User: The target is a helix-turn-helix motif from Bacteroidota, with this sequence: MSTVTVQVIKTEADYQEALRRLRQLLNAPQDTPEGDEADVLTLLITAYEDKHVHIEPADPVEVIKLAMDQKDLKQADLAPYMGGRTRVSEVLNRKRGLTKSMIISLSKAFDIPVEALMPKV

The starting design is an 86-residue minibinder: MSKFEEFMAGVSSRIAEKEEELREAESPEEREFIEQFIGFLAQVAYNPKIRERLKEKLPNATDEEVEEFYEDLRVKEFVLRKKLAR

Backbone model:
Amino acid sequence: MSTVTVQVIKTEADYQEALRRLRQLLNAPQDTPEGDEADVLTLLITAYEDKHVHIEPADPVEVIKLAMDQKDLKQADLAPYMGGRTRVSEVLNRKRGLTKSMIISLSKAFDIPVEALMPKV
Amino acid sequence: MSKFEEFMAGVSSRIAEKEEELREAESPEEREFIEQFIGFLAQVAYNPKIRERLKEKLPNATDEEVEEFYEDLRVKEFVLRKKLAR
Repeated sequence: MSTVTVQVIKTEADYQEALRRLRQLLNAPQDTPEGDEADVLTLLITAYEDKHVHIEPADPVEVIKLAMDQKDLKQADLAPYMGGRTRVSEVLNRKRGLTKSMIISLSKAFDIPVEALMPKV
Repeated sequence: MSKFEEFMAGVSSRIAEKEEELREAESPEEREFIEQFIGFLAQVAYNPKIRERLKEKLPNATDEEVEEFYEDLRVKEFVLRKKLAR
């Protein structure tokens, strides 16, 4: 009978060690002591992340501005996909939200994952 | 190409691979997992706060530390898959 060590993750250091250990176990077969350890670490890591690891998702305006900078785009370049220059300005100044149509159009035109442009849930 | 640019190219490549897997996914559970993992990778690629941290860390990182950043993406993929399977 194998045993699995269970340690409560209380600190960032505990969390980093749990991640480090899990890296070593990513290929562990199911139904082995190593696979069981990986499953337990996953539960502990998930619980810690749900409570403590919060990086605010980038809002879509920040994503669009980043894409403009990376691709050397101006607001005029976005206008065909967002319903005109006024709409671009309103979205970038956060006076108007992105529509589903704008998200799809921008994603296809500039190769941005739709997940980066979706509102927070 | 800098270590930052190489890492980001790797993240972008991983996103493209997952987008192809999403188009081929056969179950709602697999699609949900892939969508959530693409969301994670998109934050790595497009969140200015995350990008700034990587720009600060990667130029001074050893090759081993850069590999650990790639392994951390695999760890997140593993954790997310197990979380959603429950």

Where do they meet?

Model: All structures and outcomes here are model predictions, so experiments could show something different. The binder's helix 2 and the following loop lie against the target's P57, A58, V63, L66 and the stretch from I112 to A116. Helix 1 approaches target P113 and E115, while helix 3 touches I55 and L66. Helix 4 covers a second patch, where target L22, L26 and T42 are flanked by the charged R23, D39 and E49.

User: If we change the binder's E to I at position 35, I to F at 50, R to K at 51 and D to E at 72, do we lose predicted affinity?

Model: Yes, predicted affinity falls sharply. Originally E35 in helix 2 grazes target E115, I50 and R51 in helix 3 rest on target I55 and L66, and D72 in helix 4 pairs with target R23. The variant cannot be placed reliably, so no single edit can be blamed. The start remains the working design.

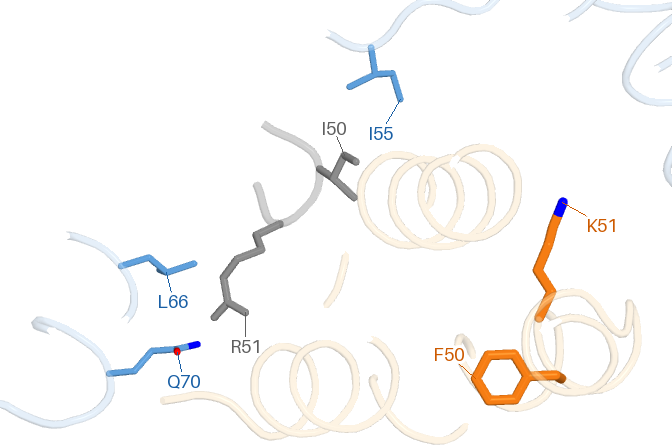
I to F at 50 and R to K at 51, overlaid on the earlier pose near target I55, L66 and Q70, with old side chains gray, new ones orange and target residues blue. Throughout, dashed lines are the polar contacts of just the one model drawn; only those that persist from model to model count as bonds in the text.

User: With G to F at position 39 and E to D at 68, is less affinity expected than for the working design?

Model: No, about the same is expected. In helix 2, G39 only brushes target E115, whereas F39 reaches P57, E115 and K120. In helix 4, D68 turns a faint contact with target R23 into a salt bridge. The added contacts bring no clear benefit, and neither edit is kept.

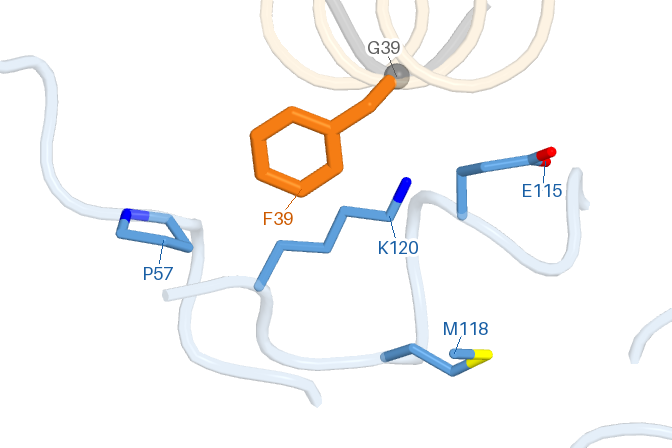
G to F at 39, with target P57, E115, M118 and K120.

User: State whether E to D at position 68 alone is predicted to be favourable or unfavourable.

Model: Neither; it looks neutral. The shorter acid sits against target R23, this time without a salt bridge, while the binder's P48 and V79 slip off target E62 and I45. E68 stays.

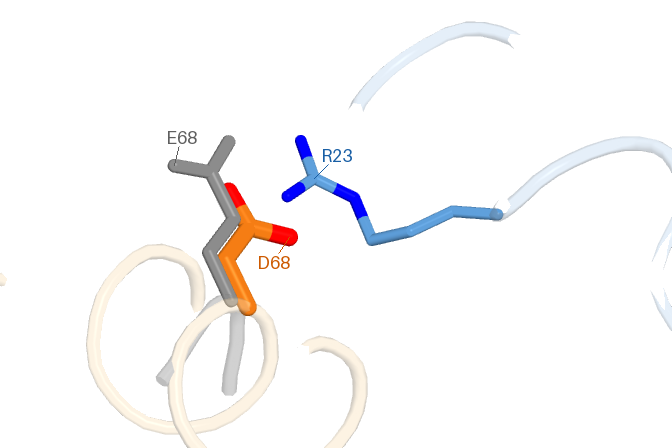
E to D at 68, beside target R23.

User: Classify the modelled effect of A to S at position 42 with Y to I at 46: enhancing, neutral or detrimental?

Model: Detrimental in the model, so both are dropped. In helix 2, A42 sits on target P113 and A116, and Y46 spans those residues plus V63, L66 and I112. The variant has no dependable pose. Serine brings polarity to a nonpolar patch and isoleucine lacks the ring's reach, so either could be responsible.

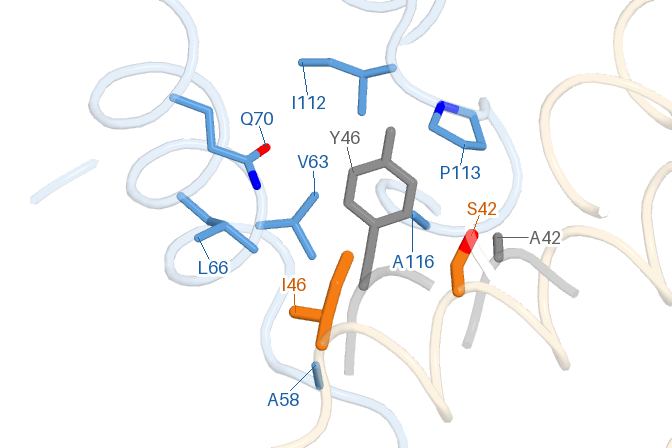
Y to I at 46 and A to S at 42, with target V63, L66, I112, P113 and A116.

User: Does E to Y at position 71 with K to D at 82 cost predicted affinity?

Model: Yes, predicted affinity drops steeply, and the pair is discarded. In helix 4, E71 lies against target R23, and K82 pairs with target D39 while resting on T42. No reliable complex emerges. An acid facing D39 plausibly repels it, though removing the acid beside R23 may also matter.

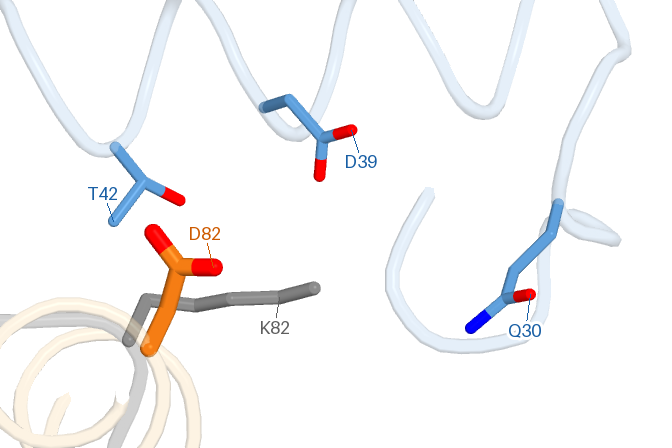
K to D at 82, near target Q30, D39 and T42.

User: Is a design with G to A at position 39 and K to R at 82 predicted to retain less affinity?

Model: No, it is predicted to retain about as much. A39 hardly reaches target E115, just like glycine. R82 preserves the positive charge and the contacts with target D39 and T42, adding a hydrogen bond to the backbone of A28. Nearby, the binder's V79, K83 and R86 lose contacts, perhaps offsetting that. Neither edit is kept.

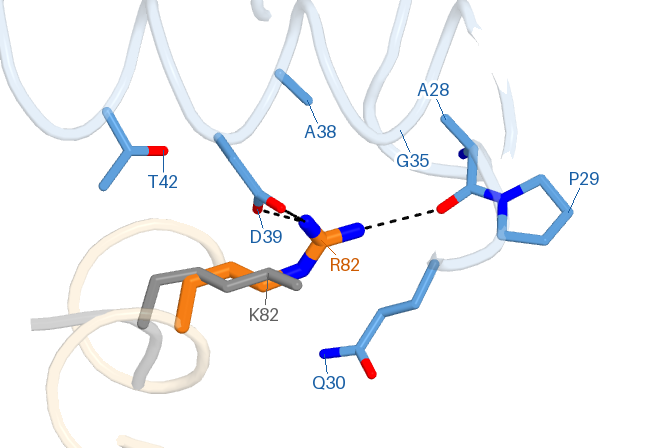
K to R at 82, with target A28, D39 and T42.

User: Is L to K at position 22 favourable or unfavourable for modelled binding?

Model: Favourable in the model. The binder's L22, in helix 1, has no lasting target contact, but lysine forms a salt bridge with target E115. The binder's acidic E19 and now E35 lie near E115, so a positive charge probably eases that crowding. The gain comes despite Y46 and V79 losing touch with target I112 and I45. K22 enters the working design.

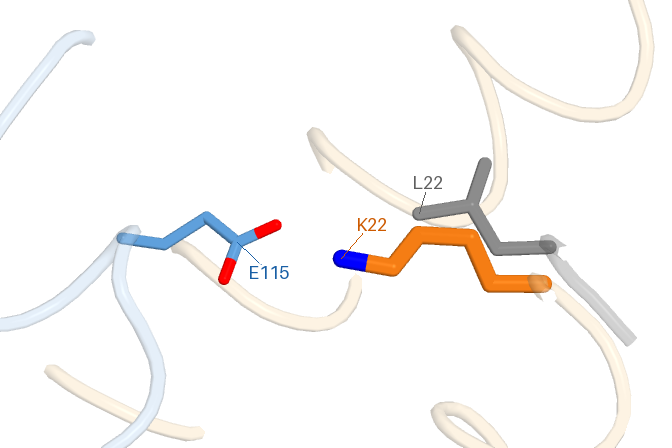
L to K at 22, beside target E115.

User: How would you classify the predicted effect of E to Y at position 35 with Q to M at 43?

Model: Strongly detrimental in the prediction. Both are in helix 2, where E35 is close to the like-charged target E115, and Q43 rests on target P57 and hydrogen-bonds to the backbone of A58. The variant's placement is uncertain. Methionine cannot replace that bond, a possible cause, although the tyrosine may contribute. Both are dropped.

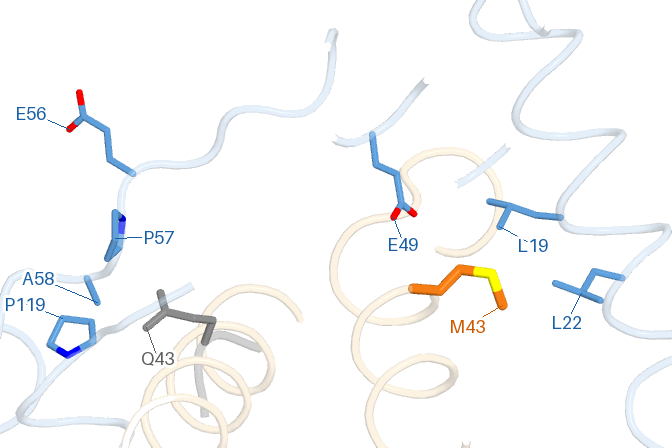
Q to M at 43, overlaid on the earlier pose near target E56, P57 and A58.

User: If we make G to F at position 39 and F to L at 40, does predicted affinity fall?

Model: No, predicted affinity rises. F39 again lays its ring against target P57, E115 and K120, while neighbouring position 40 has no stable target contact either way. The binder's Y46 trades target P113 for A67. F39 brought no gain alongside D68, so its benefit may depend on L40 or K22, or L40 may help indirectly. Both edits join the working design.

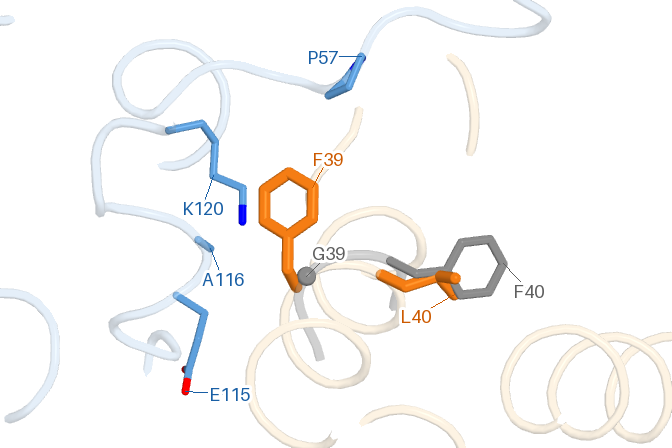
G to F at 39 and F to L at 40, with target P57, E115, A116 and K120.

User: Does E to R at position 6 with E to Q at 19 leave less computed affinity than the working design has?

Model: No, it gives more computed affinity. Both are in helix 1, and position 6 stays clear of the target. E19 puts a negative charge near target E115, whereas the similarly sized, neutral Q19 hydrogen-bonds to it. That is the likelier explanation, though R6 is not tested separately. Both are carried forward.

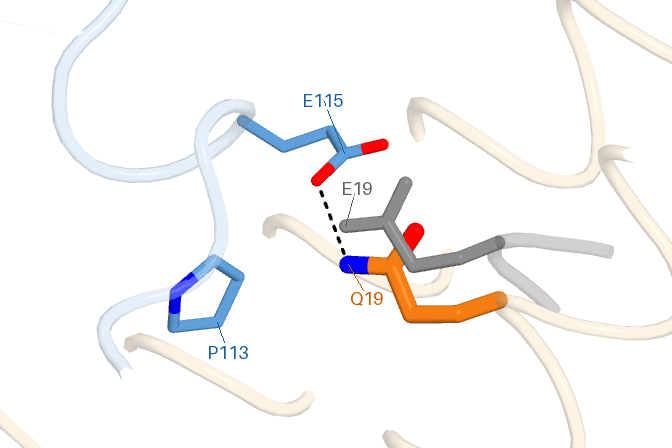
E to Q at 19, with target P113 and E115.

User: State whether Q to Y at position 19 with F to L at 78 is favourable in the prediction.

Model: It is predicted to be very unfavourable. Y19 still hydrogen-bonds to target E115, and adds contacts with P113 and the backbone of V114. In helix 4, however, F78 covers target L22, L26 and A38, while leucine reaches only L22. An underfilled hydrophobic patch is a plausible cause, but the binder's E35, I38 and Q43 also lose packing, which could reflect Y19. Neither edit is kept.

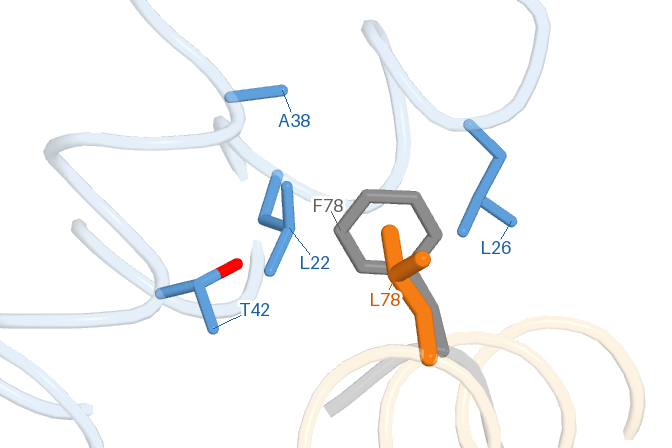
F to L at 78, with target L22, L26, A38 and T42.

User: Is Q to A at position 43 with N to I at 47 expected to be enhancing, neutral or detrimental?

Model: It is expected to be severely detrimental. The binder's Q43 and loop residue N47 hydrogen-bond to the target backbone at A58 and E56. Neither replacement side chain can do that, and the variant has no trustworthy pose. Exposed backbone probably needs polar partners here, so both amides stay.

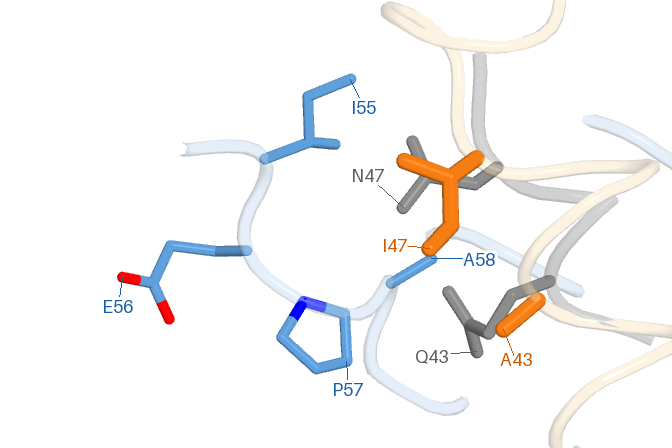
Q to A at 43 and N to I at 47, overlaid on the earlier pose near target I55 to A58.

User: Do we lose modelled affinity with I to G at position 38?

Model: Yes, the modelled loss is large. I38 in helix 2 lies against target P113 and E115, and glycine holds neither. The binder's E35, Q43 and Y46 lose contacts too. This single edit suggests that I38 helps seat the whole helix, which glycine's flexibility may also weaken. I38 stays.

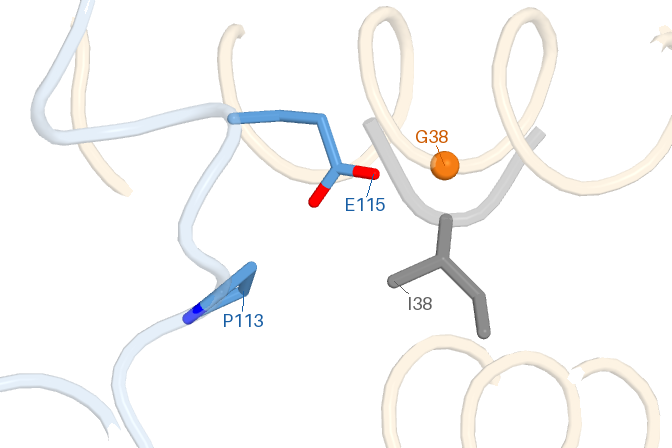
I to G at 38, with target P113 and E115.

User: On the present working design, does E to D at position 68 leave less predicted affinity?

Model: No, predicted affinity is about level. D68 forms a salt bridge with target R23, which E68 only skims, and the binder's D72 picks up target L19. Since the binder's E71 and D72 already attend R23, another partner may add little. The edit is not adopted.

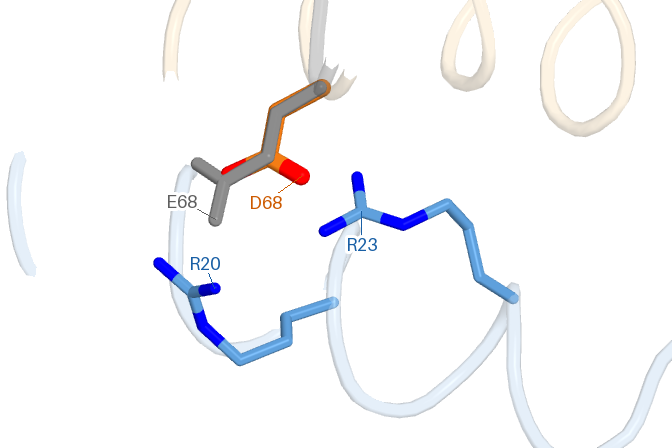
E to D at 68, with target R20 and R23.

User: Take Q to Y at position 19, Q to I at 43, N to M at 47 and P to Y at 48. Is that favourable or unfavourable for predicted binding?

Model: Highly unfavourable for predicted binding. Beforehand, Q19 bonds to target E115, Q43 and N47 bond to the target backbone, and P48, opening helix 3, lightly touches target A58 and L66. The variant cannot be positioned with confidence. Losing both amides again fits the result, but four edits leave the cause open. None is kept.

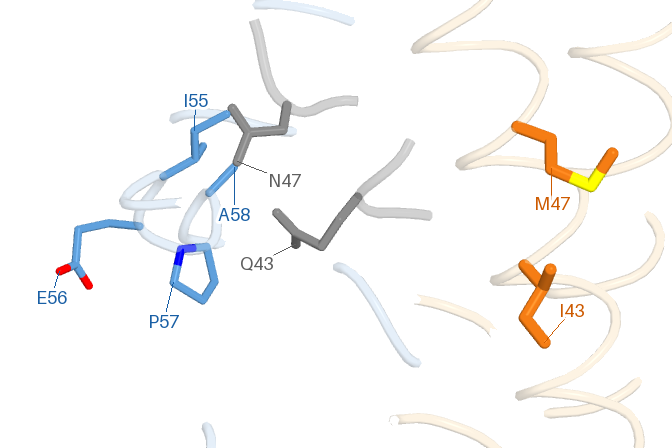
Q to I at 43 and N to M at 47, overlaid on the earlier pose near target I55 to A58.

User: Classify the computed effect of P to G at position 48, R to Q at 51, R to K at 53 and R to A at 74.

Model: The computed effect is enhancing. In helix 3, G48 stays marginal, Q51 loosens the contact with target L66, and K53 rests on target I55 as arginine did. In helix 4, position 74 only grazes target L26 either way. The binder's A45 gains a backbone hydrogen bond to target Q70, while Y46 leaves L66. A small repositioning may help, but the contacts do not single out an edit. All four enter the working design.

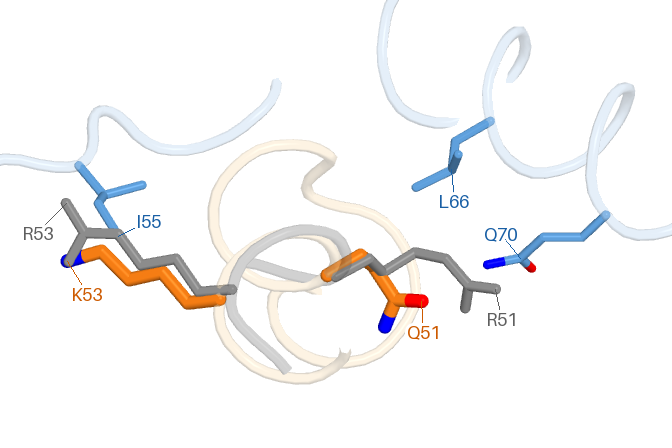
R to Q at 51 and R to K at 53, with target I55, L66 and Q70.

User: If we make F to Y at position 78, do we lose predicted affinity?

Model: No, predicted affinity is essentially kept. Tyrosine covers target L22, L26 and A38 just as phenylalanine does, suggesting that the ring does the work and the hydroxyl is tolerated. F78 stays.

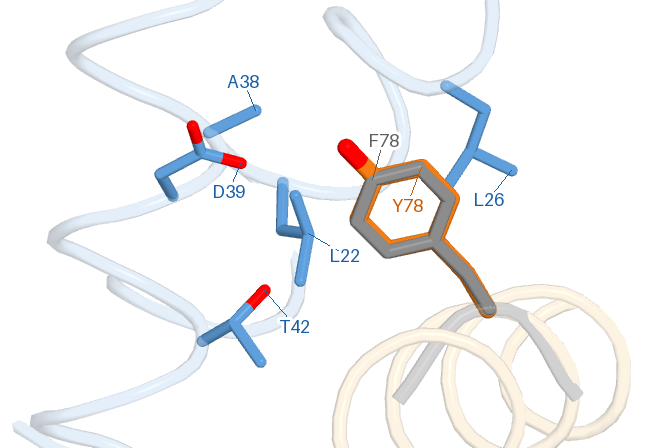
F to Y at 78, with target L22, L26 and A38.

User: Is K to R at position 53 expected to retain less affinity?

Model: No, roughly the same is expected. Both long, basic side chains lie against target I55. A new salt bridge between the binder's E68 and target R20 makes no clear difference, so K53 stays.

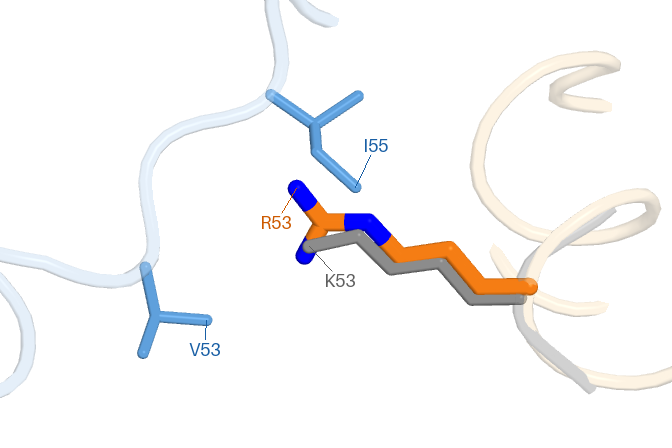
K to R at 53, with target V53 and I55.

User: Which design is best overall, and what does this target want?

Model: The best is the working design, with a confidently modelled interface and much better predicted binding than the start. It carries R6, Q19, K22, F39, L40, G48, Q51, K53 and A74: MSKFERFMAGVSSRIAEKQEEKREAESPEEREFIEQFIFLLAQVAYNGKIQEKLKEKLPNATDEEVEEFYEDLAVKEFVLRKKLAR

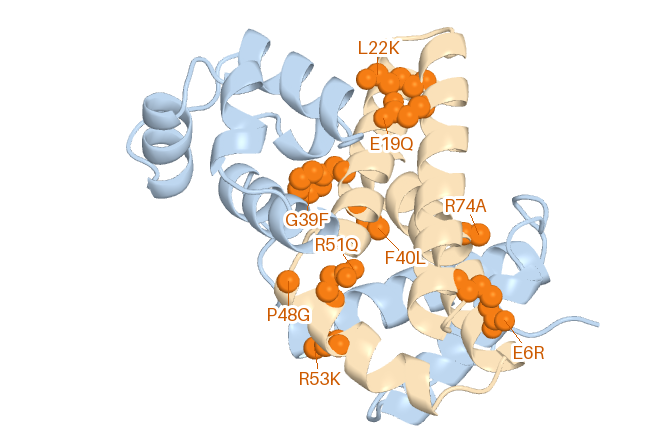
The final complex, with the target pale blue, the binder pale orange and side chains that differ from the start as orange spheres.

Around target E115, the predictions favour a positive side chain at binder position 22 and a neutral hydrogen-bonding one at 19. In helix 2 they favour hydrophobic bulk at 38 against target P113, and support keeping A42 and the broad ring of Y46. F39 suits the surface by target P57 and K120, though it helps only in combination. Amides at 43 and 47 match the target's backbone at A58 and E56.

In helix 4 they favour an aromatic ring at 78 over target L22, L26 and A38, a basic residue at 82 facing D39, and the existing acids at 71 and 72 beside R23. Either acid serves at 68, as does either base at 53.

The predictions argue most directly against glycine at 38. From combined edits, they also caution against acids at 19 or 82, nonpolar residues at 43 and 47, and smaller side chains at 46 and 78.